# Reshaping a minibinder against SufE

The surface this binder covered on its target, the Fe-S metabolism protein SufE from Alphaproteobacteria, consisted of two helical stretches near the N terminus and the short loop between them. It was strongly acidic, with a phenylalanine, a leucine and a tyrosine among the carboxylates. Every structure and every effect on binding described here was computed, not measured.

Target sequence: MLPPIAEIVDNFAFLEEWEDRHQYLMELGRKLPPLPEEARTEANKVRGCVSQVWLETLVDRAGGTPRLHFRGDSDAHITKGVVAVLIAFFDGRPAADAAKADAFGLFQKLGLSEHLTAQRSNGARAMMERMRSDAARVAEAA

Starting binder, 64 residues: MSLEEELQSLARQIIAAAKAKNKALLKRLYKRFRKVLKKSGGKLSPWKQTGFELFQLYQEYFNR

Modelled complex:
């Protein structure tokens, strides 16, 4: 089970060395629930990632305002950590809020933008754009 | 005192600070632990892993 995003932010603030933050990111990836194989489809695959990344967007309309839930996975340990952070940030938000949420600002705050390779940073951007695009589509259809 | 002896002493103090629920002291001690580890010329995997285990202790006492 993933910790709430506020806990993740506090832990990154406590851990000031990149080596520690990197190990924590891998720990978060290990807490990511395994994505069922039937959800590892081409439709769920995020393009632009060097590693294989799957994101499934689930919509909860029960409260009248659509809320998003996400599942995801990756075949790379550090990328699973990036997926975990993004899920913790986006999960459960109203779709309209998720569509405008500043995941880039989050990554800068955590120091992730400075320490990930360019390919991993582009992959994280692709994941953010996919999540925001799905959210915008859901918000628009409401 | 040797750097390894200093790391061991800091680890004990970190555990005590966690038990006392003293977050500010724990954070300062952890920073000192990392600084001493850097001075050691730090290829010593056991002490790096020990540092992360001490962070996990912080999580247990302060992130509930």
């Amino acid at each position: 089970m993933l910790p709430p995003i506020a806990e993740i932010v506090d832990n990154f603030a406590f851990l000031e060395e990149w080596e520690d933050r990197h190990q924590y990111l891998m720990e978060l990836g290990r807490k990511l629930p395994p994505l069922p194989e039937e959800a590892r489809t081409e439709a769920n695959k995020v393009r632009g990632c060097v590693s294989q990344v799957w994101l499934e967007t689930l919509v909860d309309r029960a409260g009248g305002t659509p809320r998003l839930h996400f599942r995801g996975d990756s075949d790379a340990h550090i990328t699973k950590g990036v997926v975990a952070v993004l899920i913790a940030f986006f999960d459960g938000r109203p779709a309209a809020d998720a569509a405008k949420a500043d995941a880039f600002g989050l990554f800068q705050k955590l120091g992730l933008s400075e320490h990930l390779t360019a390919q991993r940073s582009n992959g994280a951007r692709a994941m953010m754009e996919r999540m925001r695009s799905d959210a915008a589509r859901v918000a628009e259809a409401a | 005192m040797s750097l390894e002896e200093e790391l061991q002493s800091l680890a004990r103090q970190i555990i005590a600070a966690a038990k006392a629920k003293n977050k500010a002291l724990l954070k300062r001690l952890y920073k000192r632990f990392r600084k001493v580890l850097k001075k050691s010329g730090g290829k010593l995997s056991p002490w790096k892993q020990t540092g992360f285990e001490l962070f996990q202790l912080y999580q247990e006492y302060f992130n509930r």

The binder met the target with its second and third helices. Its Leu26, Lys27, Tyr30, Phe55 and Tyr58 gathered around target Phe14, while lysines and an arginine paired with nearby acids. Each design was made from the working design, meaning the best one so far, and compared with it.

## Design 1: K27N and Y30W

The predicted effect of K27N and Y30W on binding was negative. In binder helix 2, Lys27 had rested against target Phe14, while Tyr30 had touched target Phe14 and Leu15 and hydrogen-bonded to Asp20. The variant could not be placed reliably on the target, and neither replacement could be blamed alone.

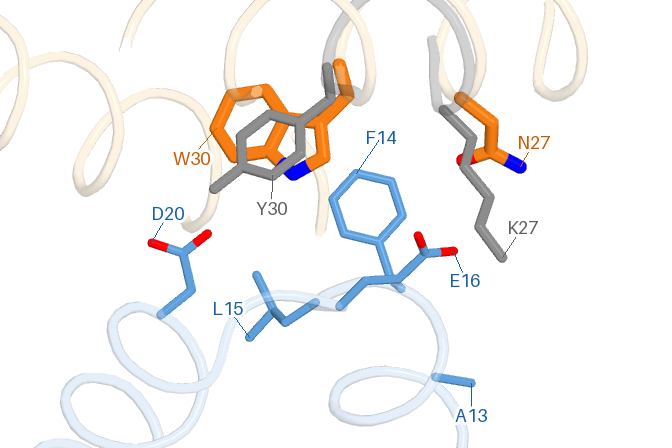
Y30W and K27N overlaid on the earlier pose near target Phe14, Leu15 and Asp20, with old side chains gray, new ones orange and target residues blue. The close-ups each come from a single predicted structure, whose polar contacts are dashed; the text follows the consensus of the predictions, so the two can differ.

## Design 2: K27Y

The K27Y variant, built from the unchanged starting sequence, was the weaker predicted binder. No dependable binding arrangement emerged. A rigid ring may have fitted poorly where the flexible lysine had lain against target Phe14.

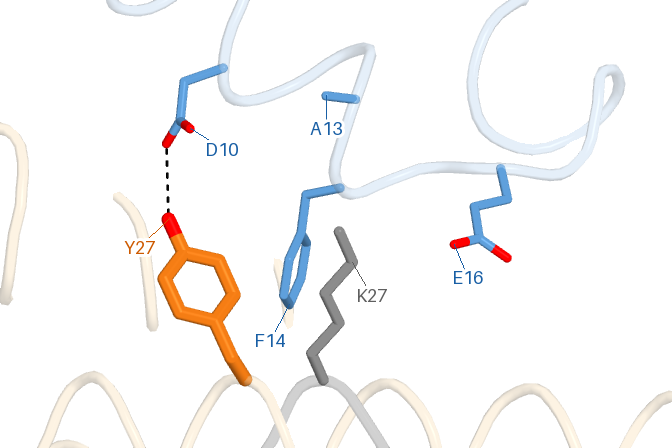
K27Y beside target Asp10, Ala13, Phe14 and Glu16.

## Design 3: K23N and Y30L

After K23N and Y30L, the binder was expected to bind more loosely. These replacements removed the charge that had paired with target Asp10 and the ring that had covered target Phe14 and Leu15. The new pose was uncertain, and the starting sequence stayed.

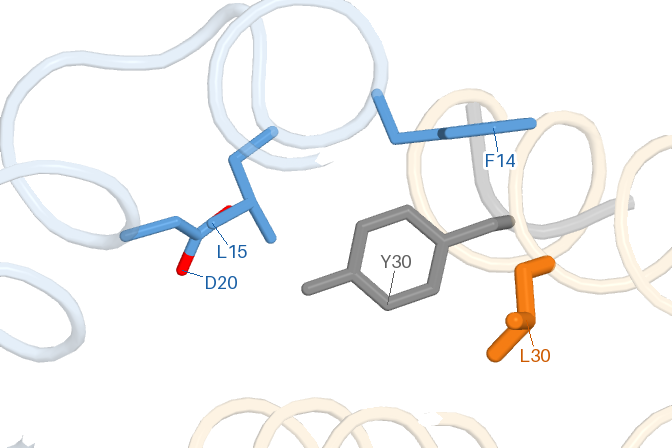
Y30L beside target Phe14, Leu15 and Asp20.

## Design 4: Y30F, G51K, F52W and N63H

With Y30F, G51K, F52W and N63H installed, the binder was predicted to be far superior, and it became the working design. Binder Phe30 stayed against target Phe14 but lost the Leu15 contact and, lacking a hydroxyl, the hydrogen bond to Asp20. That acid found a salt bridge with Lys51 on binder helix 3, where glycine had made no lasting contact.

Binder Trp52 laid a larger ring on the same target residues as before, Gln23, Tyr24 and Glu27. In the binder's tail, Asn63 had only grazed target Glu7, whereas His63 lay against Glu7 and Asp10 and hydrogen-bonded to Asp10 and Asn11. Any of these changes could have contributed.

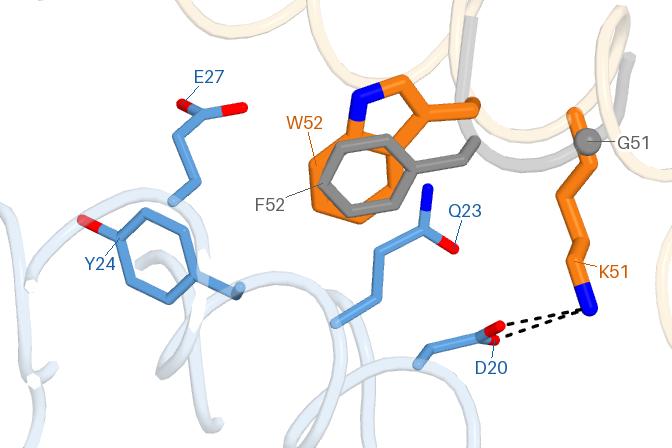
F52W and G51K with target Asp20, Gln23, Tyr24 and Glu27.

## Design 5: L26R

The computed effect of L26R was strongly negative. Leu26, in binder helix 2, had sat against target Phe14, and with arginine there was no trustworthy pose. Even on an acidic target, a positive charge apparently did not suit a position facing an aromatic ring.

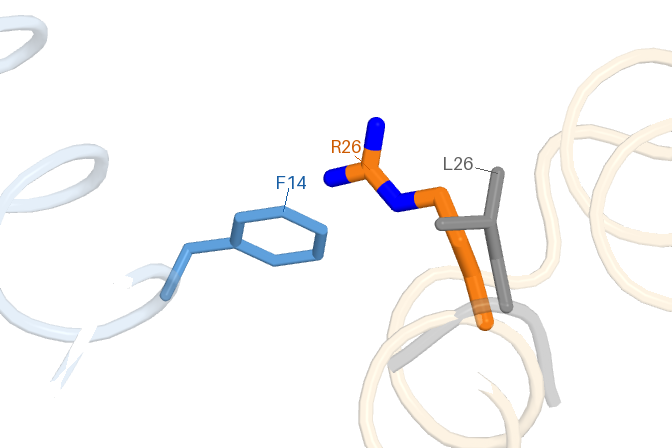
L26R overlaid on the earlier pose beside target Phe14.

## Design 6: K23R, R34H, K48Y and Q59L

Built from the working design, the variant with K23R, R34H, K48Y and Q59L was a much weaker predicted binder. Binder Arg23 gained a salt bridge to target Asp10, but His34 lost arginine's bridges to target Glu16 and Glu17, Tyr48 lost the bridge to target Glu19, and Leu59 lost the hydrogen bond to target Asn11. The combined polar losses plausibly outweighed the gain.

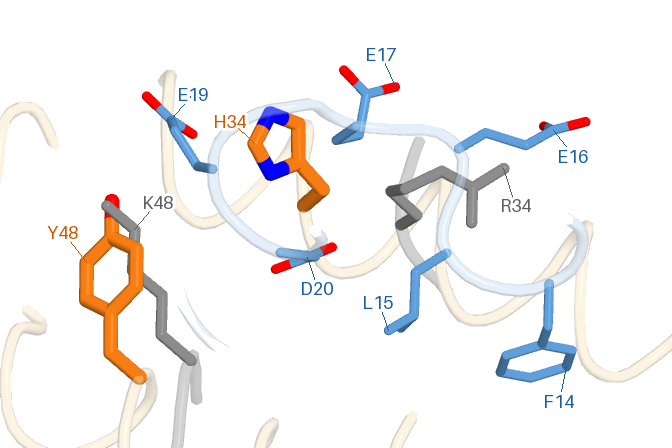
R34H and K48Y with target Glu16, Glu17, Glu19 and their neighbors.

## Design 7: K38R and R64Q

After K38R and R64Q, the binder was predicted to bind more tightly, and both were carried forward. Arg38 in binder helix 2 kept lysine's salt bridge to target Glu17. The binder's terminal Gln64 brushed target Glu7, where arginine had held no steady contact. These small differences did not clearly explain the gain.

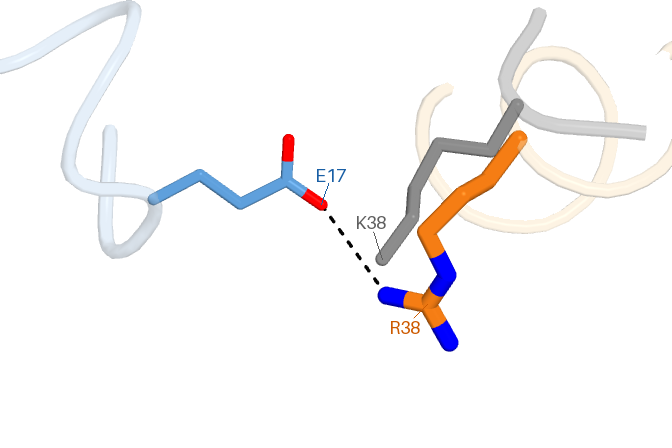
K38R beside target Glu17.

## Design 8: K27R, F30E, K51R and Q56R

With K27R, F30E, K51R and Q56R in place, the modelled binder was far inferior. Each new arginine formed a salt bridge, but binder Arg27 left target Phe14, and binder Gln59 let go of target Asn11. Binder Glu30 still touched target Phe14. Putting a carboxylate against that ring, amid other acids, may have been costly, although it was not tested alone.

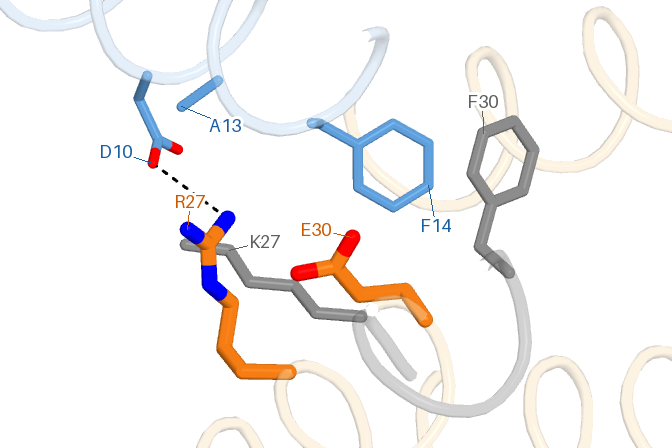
K27R and F30E with target Asp10, Ala13 and Phe14.

## Design 9: L26E

L26E had a strongly negative effect on predicted binding and left the pose unresolved. Both a positive and a negative replacement had now fared badly at binder position 26, suggesting that leucine's nonpolar contact with target Phe14 was what mattered.

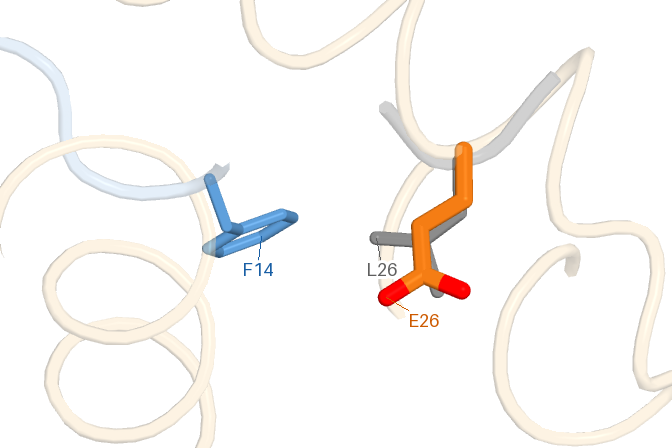
L26E superimposed on the earlier pose next to target Phe14.

## Design 10: K27D, F30A, K31R and K48M

The variant carrying K27D, F30A, K31R and K48M was computed to be much weaker than the working design. It had no reliable placement to inspect. Chemically, alanine removed a ring from beside target Phe14, while K27D and K48M removed the lysines paired with target Asp10 and Glu19, so both packing and charge matching probably suffered.

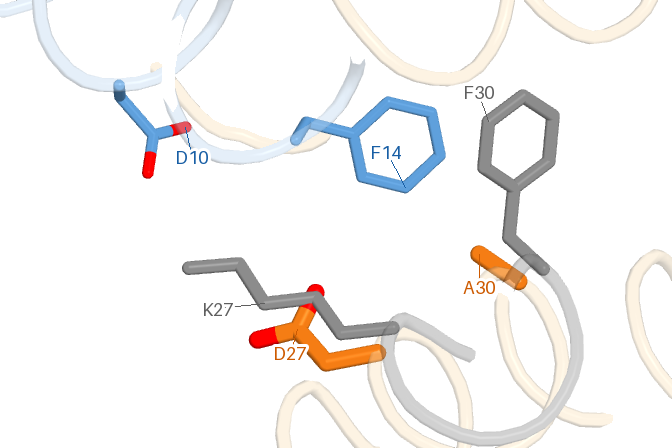
K27D and F30A overlaid on the earlier pose near target Asp10 and Phe14.

## Design 11: R34T

After R34T, tighter binding was predicted, and the replacement joined the working design. Arg34 in binder helix 2 had reached the backbone of target Phe14 and Leu15 and paired with Glu16. The shorter threonine nestled against target Glu17, Glu19 and Asp20, hydrogen-bonding to Asp20.

Other contacts shifted too. Binder Lys27 traded its bridge to target Asp10 for a hydrogen bond to the backbone of target Ala13, and binder Phe30 reached target Leu15. The links from binder Lys48 to target Glu19 and binder Gln56 to target Glu27 disappeared. A closer fit along the target's loop may have been worth more than the lost charge pairs.

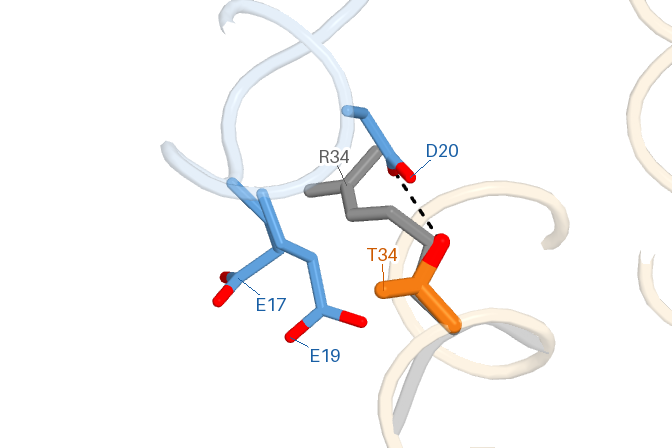
R34T near target Glu17, Glu19 and Asp20, with the old binder overlaid on the new pose.

## Design 12: K23R, K27R, T34R and H63N

With K23R, K27R, T34R and H63N installed, the binder was expected to be far inferior. Binder Arg23 kept the bridge to target Asp10, but Arg27, Arg34 and Asn63 lost hydrogen bonds to target Ala13, Asp20 and Asp10, respectively. New salt bridges did not rescue it. Undoing R34T probably contributed, though its share was unknown.

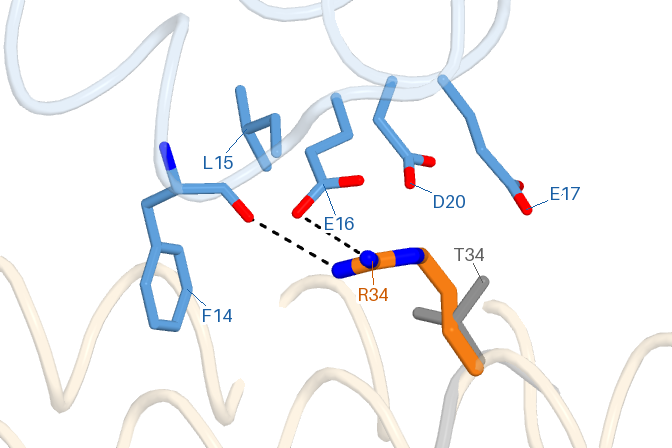
T34R near target Phe14, Glu16, Glu17 and Asp20, with the old binder overlaid on the new pose.

## Design 13: L26M, F55M, Y58H and Q59T

The modelled effect of L26M, F55M, Y58H and Q59T was strongly negative. Binder Met26 still touched target Phe14, and binder Met55 still met target Asn11, Phe14, Leu15 and Tyr24. Binder His58 and Thr59 both hydrogen-bonded to target Asn11, while binder Lys31 and Thr34 lost contact with target Glu17. With so many partners retained, the contacts explained little, though flexible methionines may have filled the space less well.

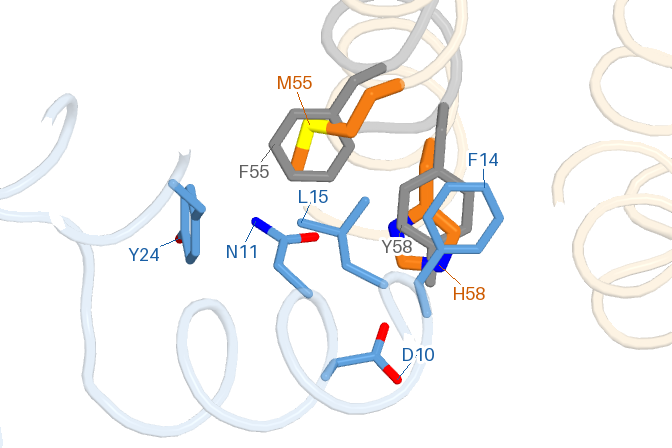
F55M and Y58H among target Asp10, Asn11, Phe14, Leu15 and Tyr24.

## Design 14: K27Y

Built this time from the updated working design, the K27Y variant was much the weaker predicted binder. Tyrosine kept touching target Phe14 and Glu16, and hydrogen-bonded to Glu16 instead of the Ala13 backbone. Binder Thr34 also lost its bond to target Asp20. Tyrosine had now been unfavorable here in two backgrounds.

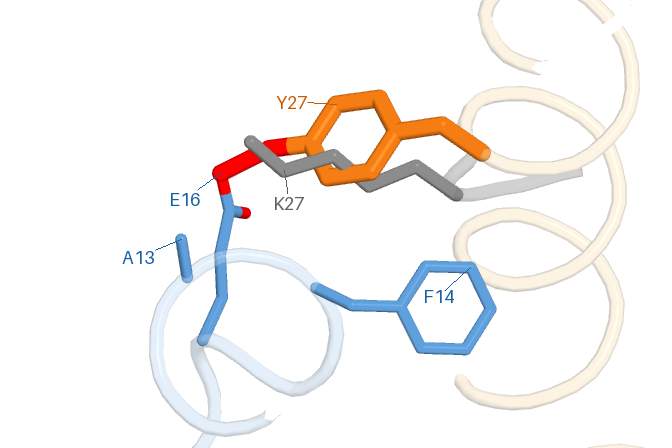
K27Y with target Ala13, Phe14 and Glu16.

## Design 15: K27I

After K27I, the binder was predicted to bind about as before, so Lys27 stayed. Isoleucine touched only target Phe14, and binder Tyr58 and Gln64 picked up contacts with target Asp10 and Glu7. The hydrogen bonds to target Ala13 and Asp20 vanished just as they had with tyrosine, so those losses alone could not explain Design 14. The bulk or shape of the ring seemed a likelier cause.

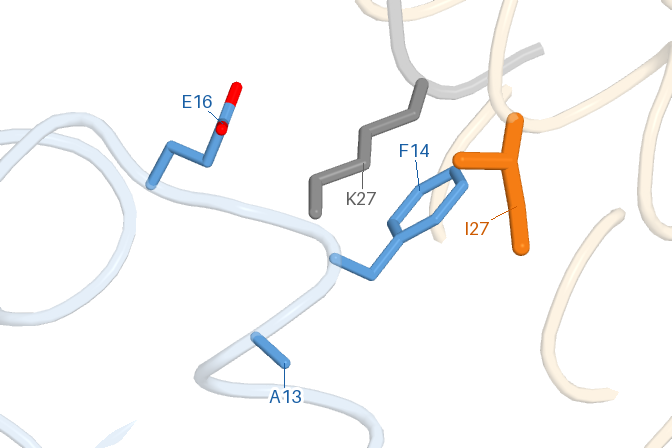
K27I with target Ala13, Phe14 and Glu16.

## Design 16: K27R, T34D, F55M and Y58E

With K27R, T34D, F55M and Y58E introduced, the prediction was for a far inferior binder with no well-defined pose. The replacements removed aromatic rings from around target Phe14 and put acids where the binder had hydrogen-bonded to target Asp20 and Asp10. Repulsion and poorer packing were both plausible.

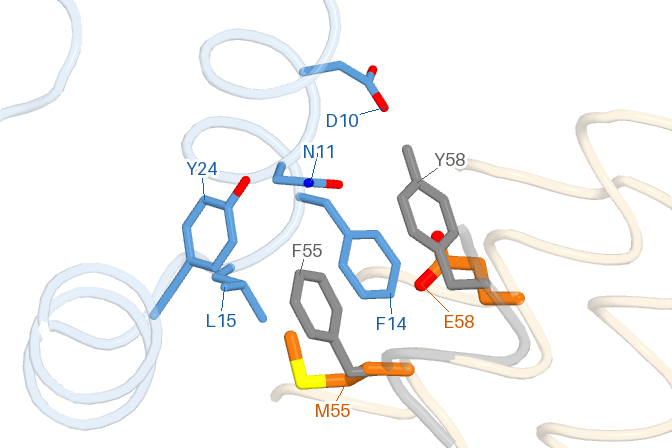
F55M and Y58E overlaid on the earlier pose near target Asp10, Phe14 and Tyr24.

## Design 17: F30L, K31R, Y58F and Q59E

Together, F30L, K31R, Y58F and Q59E had a strongly negative predicted effect. The complex was too uncertain to read. Some replacements looked conservative, but F30L shrank a side chain facing target Phe14 and Leu15, Y58F removed the hydroxyl suited to target Asp10, and Q59E added an acid beside target Asn11.

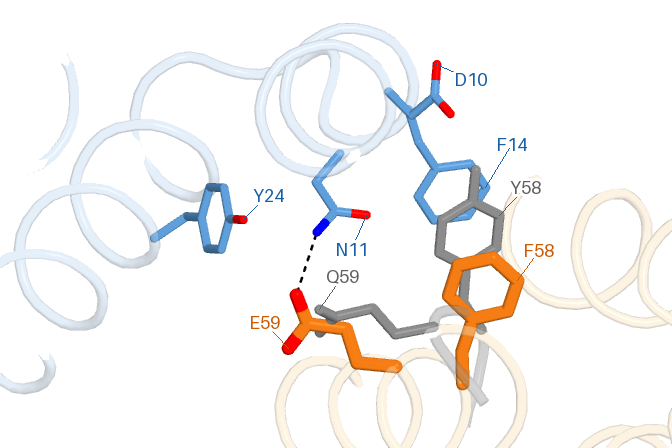
Y58F and Q59E with target Asp10, Asn11, Phe14 and Tyr24.

## Design 18: I15V, R28E, T50V and Y61K

The variant with I15V, R28E, T50V and Y61K was a stronger predicted binder than the working design, and replaced it. These positions were spread over all three binder helices, and none made steady contact with the target before or after. The contacts did not explain the gain, which may have been indirect.

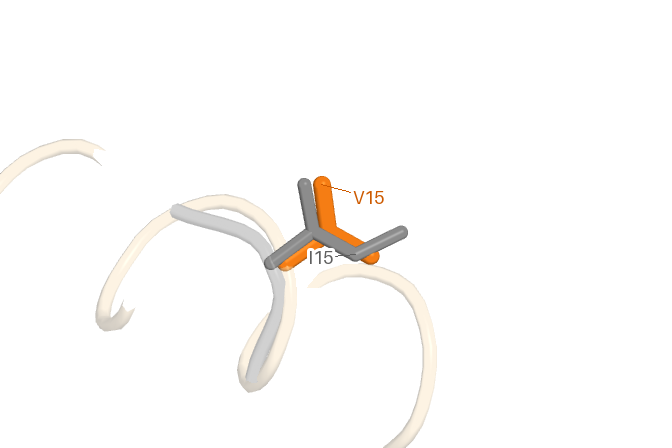
I15V, with no target residue near enough to be drawn.

## What this target wants from a binder

Design 18 was the best overall, with a confidently modelled interface and far better predicted binding than the start. It carried I15V, R28E, Y30F, R34T, K38R, T50V, G51K, F52W, Y61K, N63H and R64Q.

Final sequence: MSLEEELQSLARQIVAAAKAKNKALLKELFKRFTKVLRKSGGKLSPWKQVKWELFQLYQEKFHQ

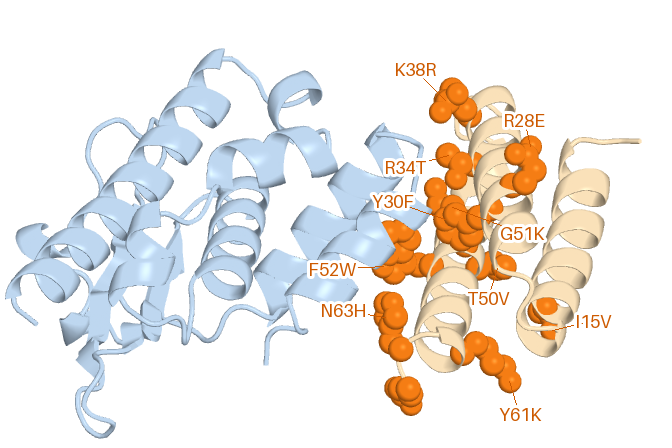
The final complex, with the target pale blue, the binder pale orange and side chains that differ from the start as orange spheres.

The predictions favored a nonpolar cradle for target Phe14, built from binder Leu26, Phe30, Phe55 and Tyr58, with lysine or isoleucine at position 27. Beside it, binder Trp52 covered target Gln23, Tyr24 and Glu27.

Around that core, the favored design matched target acids with basic side chains at binder positions 23, 31, 38 and 51. It offered hydrogen bonds to target Asp10 and Asn11 through binder Tyr58, Gln59 and His63. At binder position 34, facing the target's loop, a small polar threonine was preferred to arginine.

The clearest things to avoid were a charge at binder position 26 and tyrosine at 27. Combined replacements also argued, less directly, against shrinking the binder's aromatic residues or pointing acids at this surface. Extra salt bridges were no guarantee of better predicted binding.